# Side-chain swaps in a nanobody designed against a putative quinol monooxygenase

The target is a putative quinol monooxygenase from Exiguobacterium.

Target sequence: MKMYALIGKLVTRSGNRDKLVSILSEAAKEVGGIAGCEAYRVHVSLDEPDTVFVYEVWKSEETHQASLTIPEVKAYIDQARPILENVERIATLELRS

Starting nanobody, numbered sequentially along the chain: DVQLVESGGGLVHPGGSLRLSCAASGRTSIIESSGWFRQAPGKDREFVAAITRIIELTYYADSVQGRFTISRDNDKNSVYLQMNSLKPEDTAVYYCAASRRISILTSEEEYDYWGRGTQVTVSS

All structures and binding outcomes here are computational predictions, and none has been measured.

1. The swap I104V shortens a binder CDR3 residue that rests against target N86 and makes a backbone hydrogen bond to it. Predicted binding is reduced, so the starting design remains the running best. The variant cannot be placed reliably on the target, but the missing methyl group may have helped seat the loop against N86.

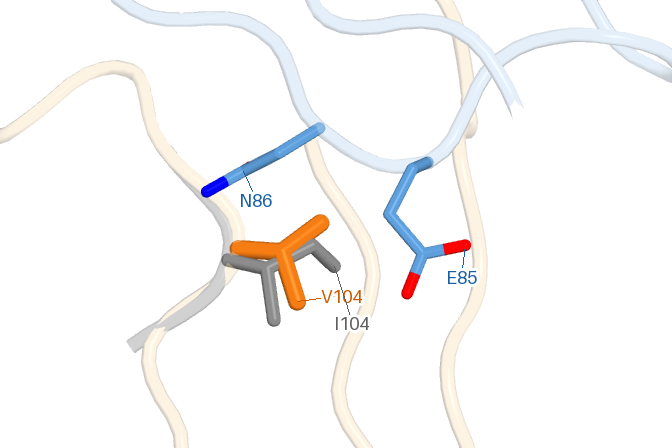
I104V near target E85 and N86, with the old side chain in gray, the new one in orange and target residues in blue. The close-ups each come from a single predicted structure, whose polar contacts are dashed; the text counts only contacts that most of the models share.

2. E56F replaces a CDR2 glutamate that grazes target R81, and S103R replaces a CDR3 serine hydrogen-bonded to target N86. The pair is predicted to be very damaging. No dependable binding arrangement emerges. Losing an acid near an arginine could matter, as could crowding the serine's site, and the effects cannot be separated.

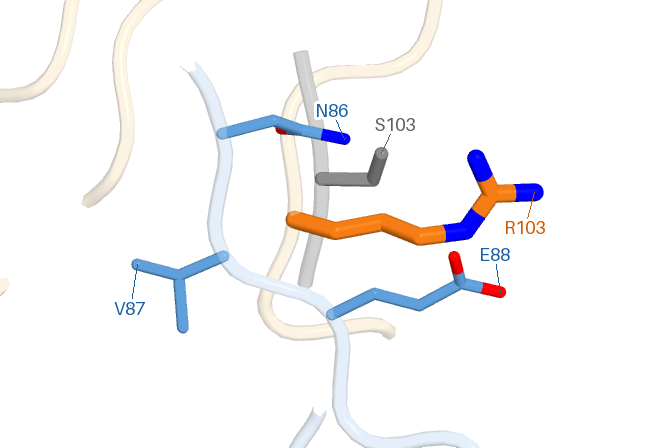
S103R beside target N86, V87 and E88.

3. E56Y alters the same glutamate at the edge of target R81, while I104Q makes the binder side chain against target N86 polar. Predicted affinity decreases sharply. The modelled complex is too uncertain to show contacts. Glutamine could in principle hydrogen-bond with asparagine, but any such benefit fails to rescue this combination.

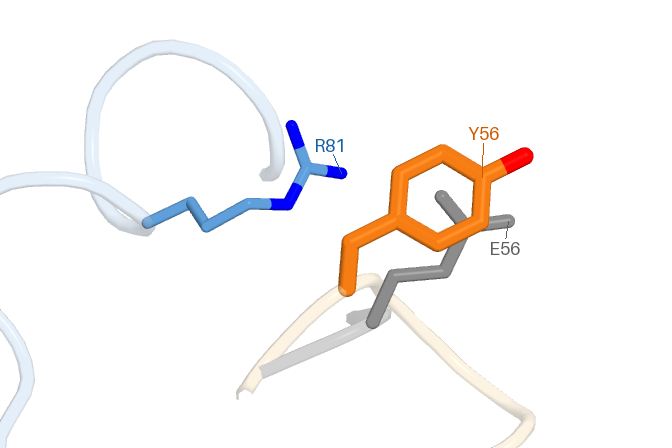
E56Y near target R81, with the variant overlaid on the earlier design's pose.

4. I54L and I55F change neighbouring CDR2 isoleucines. I54 contacts target L68, while I55 lies on the hydrophobic patch of target I77, L84 and V87 and makes a backbone hydrogen bond to R81. Predicted binding is essentially unchanged, and neither swap is kept. F55 retains those interactions and reaches target L10 and A80, and binder L57 gains contact with target V87. L54, however, leaves L68 and only brushes I77 and V87.

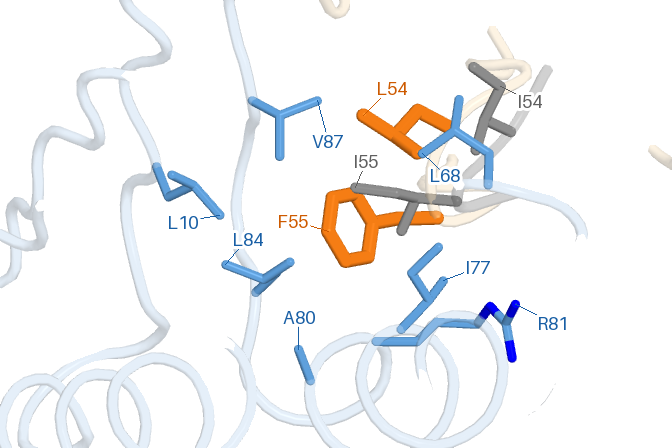
I54L and I55F among target L10, L68, I77, A80, R81, L84 and V87.

5. I55F is now tested alone, replacing the isoleucine on target I77, L84 and V87. It is predicted to be harmless but brings no clear gain, so the starting design stands. The ring again extends to target L10 and A80, and binder L57 meets target V87. The patch appears to have room for an aromatic group, though the contacts do not explain why the wider coverage earns nothing.

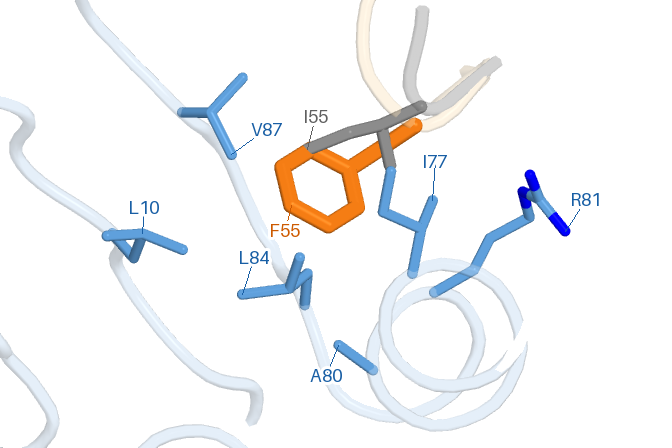
I55F with target L10, I77, A80, R81, L84 and V87.

6. L57M changes a CDR2 leucine lying against target L84 and N86. I102T changes a CDR3 isoleucine that leans on target R89 and shares a backbone-to-backbone hydrogen bond with it. The variant comes out behind in the prediction, and its placement is uncertain. Methionine is more flexible than leucine and threonine offers less nonpolar surface than isoleucine, so either might loosen the fit.

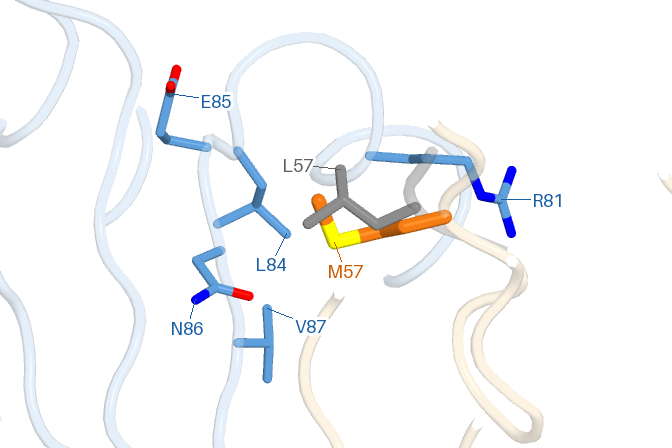
L57M near target R81, L84, E85, N86 and V87.

7. I55E puts an acid in place of the isoleucine on the target's I77, L84 and V87 patch, and S103V replaces the serine bonded to target N86. Together they are predicted to be highly damaging. No trustworthy complex is obtained. Both are plausible causes, since burying a charge is costly and valine has no hydroxyl for hydrogen bonding.

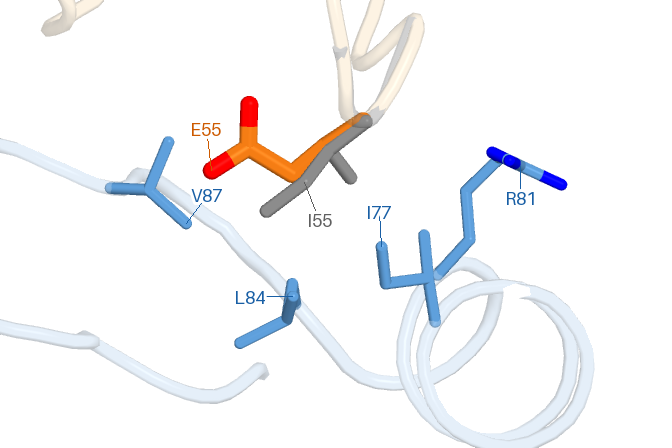
I55E by target I77, R81, L84 and V87, with the variant overlaid on the earlier pose.

8. L57Q replaces the leucine against target L84 and N86, and I104F enlarges the other binder residue resting on N86. Predicted binding is greatly reduced, with no settled position for the nanobody. Glutamine may be too polar beside L84, or the ring may be too bulky beside N86.

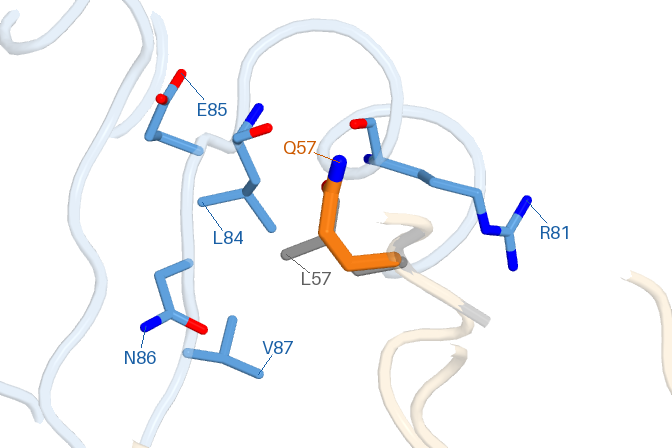
L57Q by target R81 and L84 to V87, with the variant overlaid on the earlier pose.

9. I55K alone puts a positive charge where isoleucine meets target I77, L84 and V87. Predicted affinity decreases steeply. The new contacts cannot be resolved, but lysine would probably have to shed water to enter this nonpolar patch, with the like-charged target R81 nearby. Set beside the tolerated phenylalanine, this suggests that position 55 needs a hydrophobic side chain.

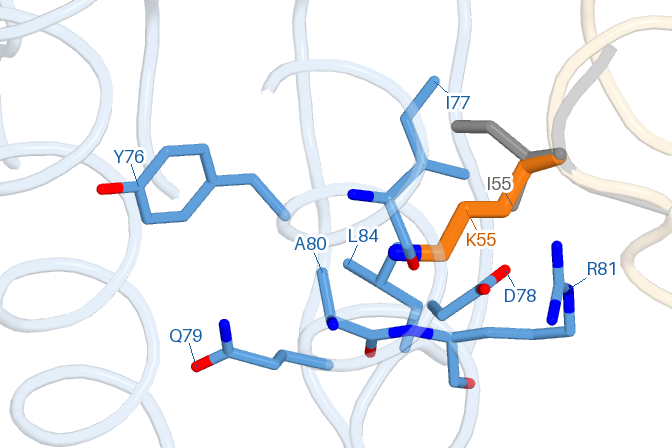
I55K near target Y76 to R81 and L84, with the variant overlaid on the earlier pose.

10. S107K changes a CDR3 serine that makes no consistent contact with the target. The swap is predicted to be tolerated, without benefit, and is not kept. Lysine finds no lasting partner either, so its charge probably stays in solvent.

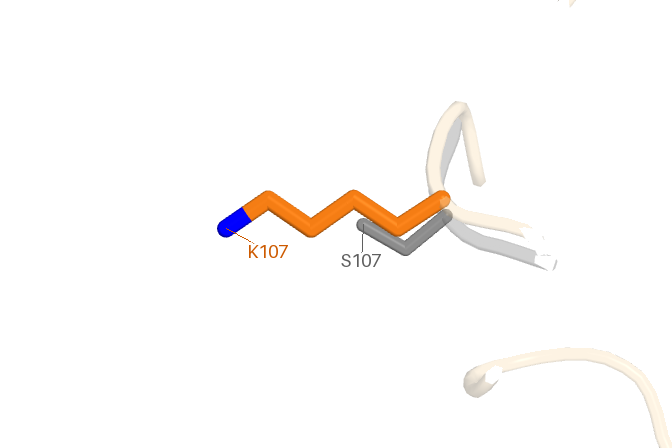
S107K, with no target residue close enough to be drawn.

11. I55L and I102L exchange two isoleucines for leucines, the first on target I77, L84 and V87 and the second against target R89. Predicted binding is greatly improved, and this variant becomes the running best. L55 keeps the earlier interactions, while L102 loses the backbone bond to R89 but spans both V87 and R89. Binder E32, in CDR1, now forms a salt bridge with target R89, and binder T52 and L57 gain contact with target V87 and R81, respectively. Moving the side-chain branch outward may let the loops settle more closely, though this trial cannot divide the credit.

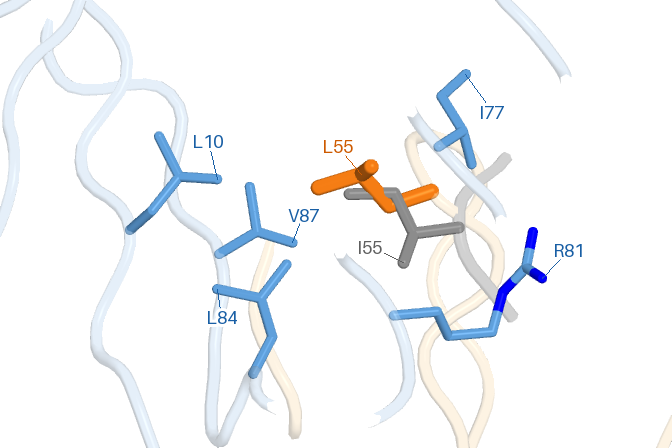
I55L among target L10, I77, R81, L84 and V87.

12. In the new running best, L55F enlarges the leucine on target I77, L84 and V87, and E56H replaces the glutamate that skims target R81. Predicted affinity is about the same, so neither swap is carried forward. F55 adds target L10 and A80, binder I54 closes on target L68, and H56 remains at the fringe of R81. The added packing and the loss of the negative charge may offset each other.

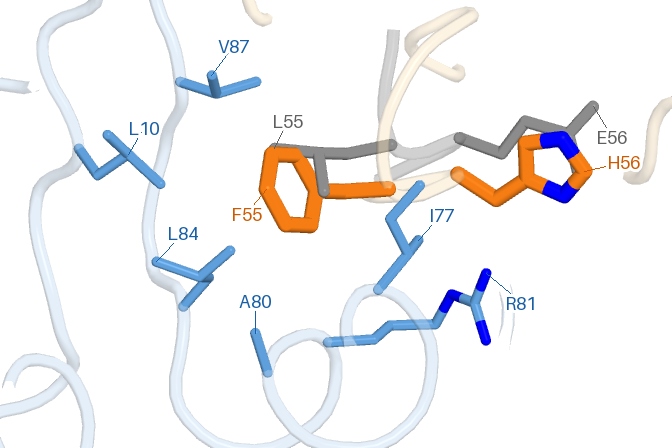
L55F and E56H with target L10, I77, A80, R81, L84 and V87.

13. I54L alters a residue that, in the running best, only lightly touches target L68, V87 and R89. The swap is predicted to be very harmful, and no reliable complex is found. Such light contacts do not explain so large a loss. Because the same swap was tolerated in trial 4, its effect seems to depend on the residues at binder positions 55 and 102.

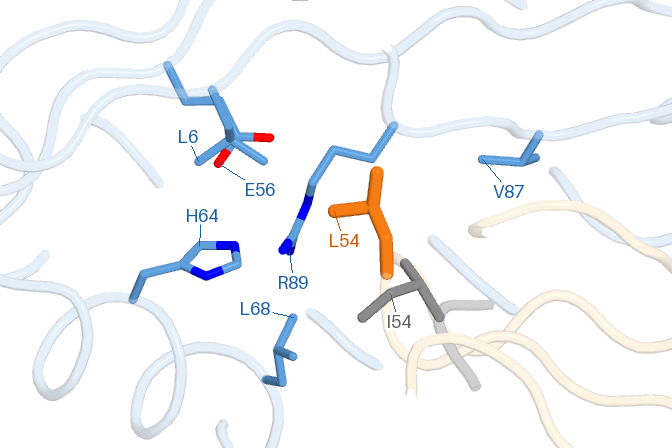
I54L near the target's L6, E56, H64, L68, V87 and R89.

14. T52V removes the hydroxyl from a CDR2 threonine against target V87, and S103N lengthens the residue hydrogen-bonded to target N86. This variant comes out far behind in the prediction, without a well-defined placement. Valine preserves threonine's shape and asparagine preserves serine's polarity, so a specific hydroxyl may matter at one or both sites.

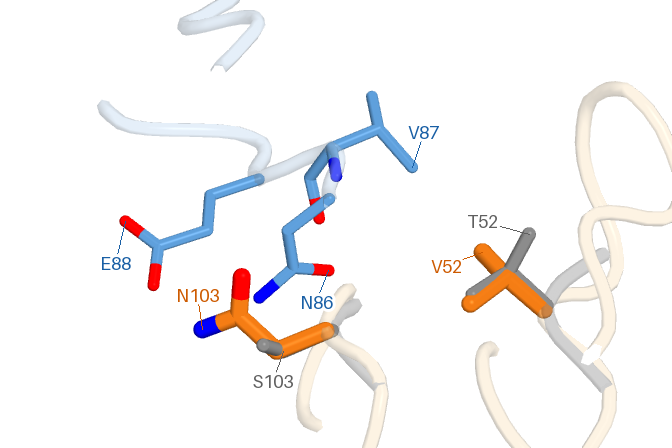
T52V and S103N by target N86, V87 and E88, with the variant overlaid on the earlier pose.

15. R53E reverses a CDR2 charge that sits close to the like-charged target R89. I54N makes the residue brushing target L68, V87 and R89 polar. Predicted binding is severely reduced, and the contacts become uncertain. Any relief of charge repulsion is apparently outweighed, perhaps because asparagine suits the nonpolar surroundings poorly or because R53 helps shape the loop.

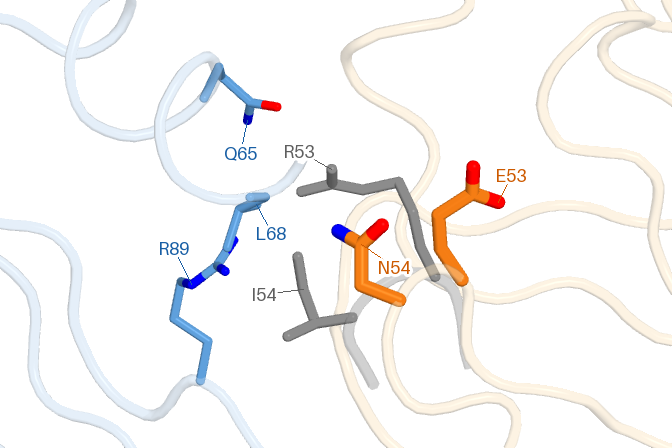
R53E and I54N near target Q65, L68 and R89.

16. T52I puts a larger, nonpolar side chain in place of the threonine against target V87. It is predicted to be harmful. I52 only grazes target N86 and V87, and binder L57 loses its contacts with target R81 and V87. Binder I54, L102 and S103 gain interactions with target L68, the R89 backbone and E88, respectively, but these do not compensate. The extra bulk or the missing hydroxyl probably shifts CDR2.

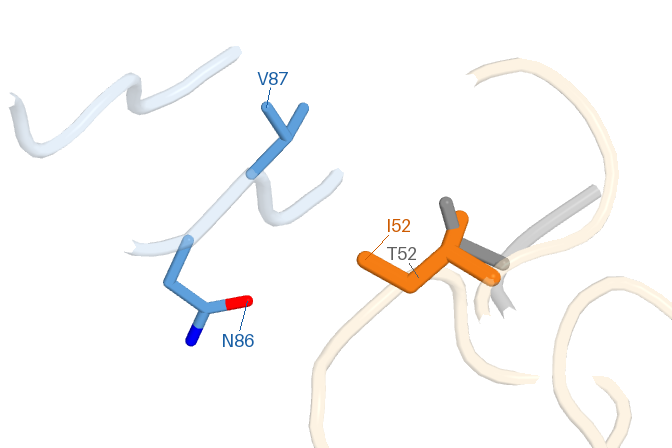
T52I beside target N86 and V87.

17. L55D introduces a short acid at the target's I77, L84 and V87 patch, and L102Y replaces the leucine across target V87 and R89. Predicted affinity decreases drastically, leaving no credible arrangement to inspect. The result fits the losses with other charged residues at position 55, although the bulky tyrosine may also contribute.

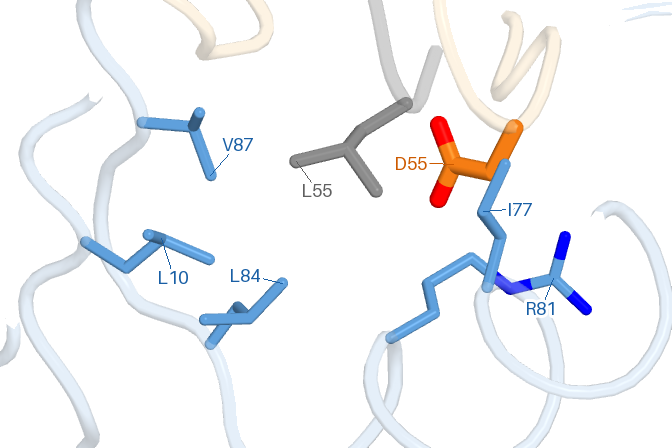
L55D among target L10, I77, R81, L84 and V87.

18. L55F is tested alone, replacing the leucine on target I77, L84 and V87. It is predicted to be advantageous and joins the running best. The ring reaches target L10 and A80, the backbone bond to R81 persists, and binder I54 meets target L68. Fuller coverage of the patch is the likely reason. This design differs from that of trial 12 only in keeping E56, suggesting that histidine cancelled the gain there. It differs from that of trial 5 only in having L102, which points to a substantial contribution from that leucine.

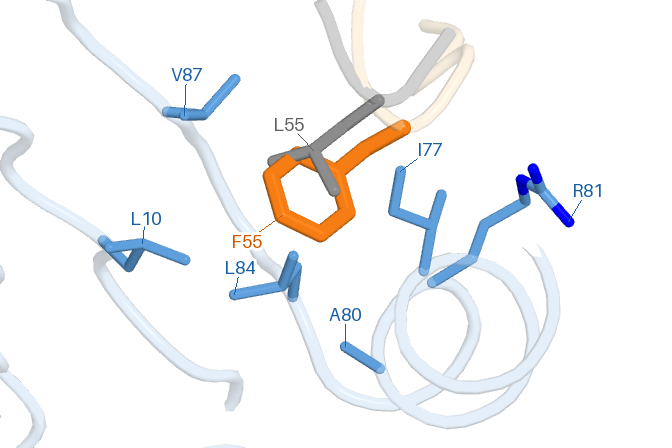
L55F with target L10, I77, A80, R81, L84 and V87.

19. L57V shortens a leucine that now touches target R81, L84, N86 and V87, and S103Y replaces the serine bonded to target N86. Predicted binding is reduced, so both swaps are dropped. V57 contacts target L84, E85 and V87, while Y103 lies against N86 and E88 without the hydrogen bond. Binder E56 gains a salt bridge to target R81, but binder I54 loses target L68. The new interactions seem not to repay those lost.

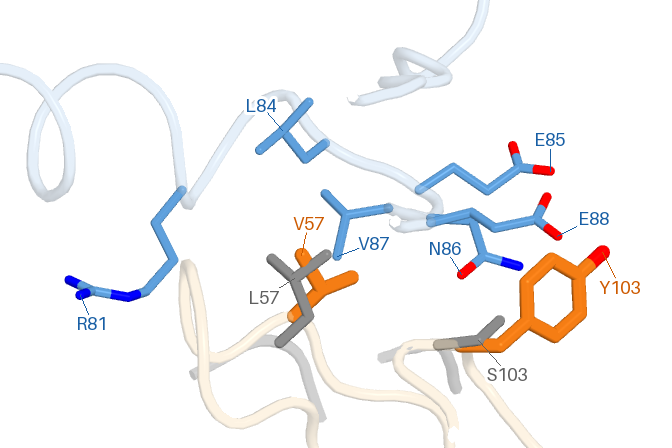
L57V and S103Y along target R81 and L84 to E88.

The best design overall is that of trial 18, which differs from the start by I55F and I102L. Its predicted binding is greatly improved, although confidence in the modelled interface is only moderate.

Final sequence: DVQLVESGGGLVHPGGSLRLSCAASGRTSIIESSGWFRQAPGKDREFVAAITRIFELTYYADSVQGRFTISRDNDKNSVYLQMNSLKPEDTAVYYCAASRRLSILTSEEEYDYWGRGTQVTVSS

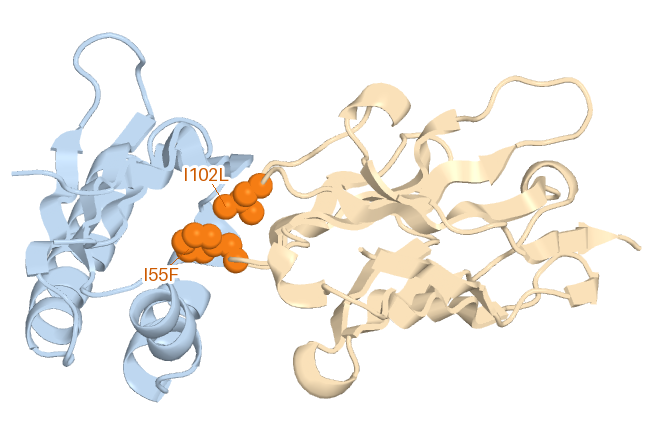
The final complex, with the target in pale blue, the binder in pale orange and side chains that differ from the start as orange spheres.

For this target, the predictions favor a binder that covers the hydrophobic patch with CDR2 and follows the strand from N86 to R89 with CDR3. Position 55 needs a nonpolar side chain, preferably phenylalanine covering target L10, I77, A80, L84 and V87, combined with leucine at 102 across target V87, E88 and R89. Binder T52 against target V87, I54 against L68, and L57 across R81, L84, N86 and V87 support that core. A small hydrogen-bonding serine at 103 and isoleucine at 104 attend to target N86. Binder E32 and R101 form salt bridges with target R89 and E88, though neither was varied, and the acid at 56 appears worth keeping.

The predictions argue against charge at 55, isoleucine at 52, valine at 104 and, in the L55 and L102 background, leucine at 54. Every variant that replaced S103 or L57 also fell behind, although each carried a second swap. Throughout, the modelled fit depends on exact side-chain shape and on the other residues present, so neither a conservative swap nor extra contact ensures a better design.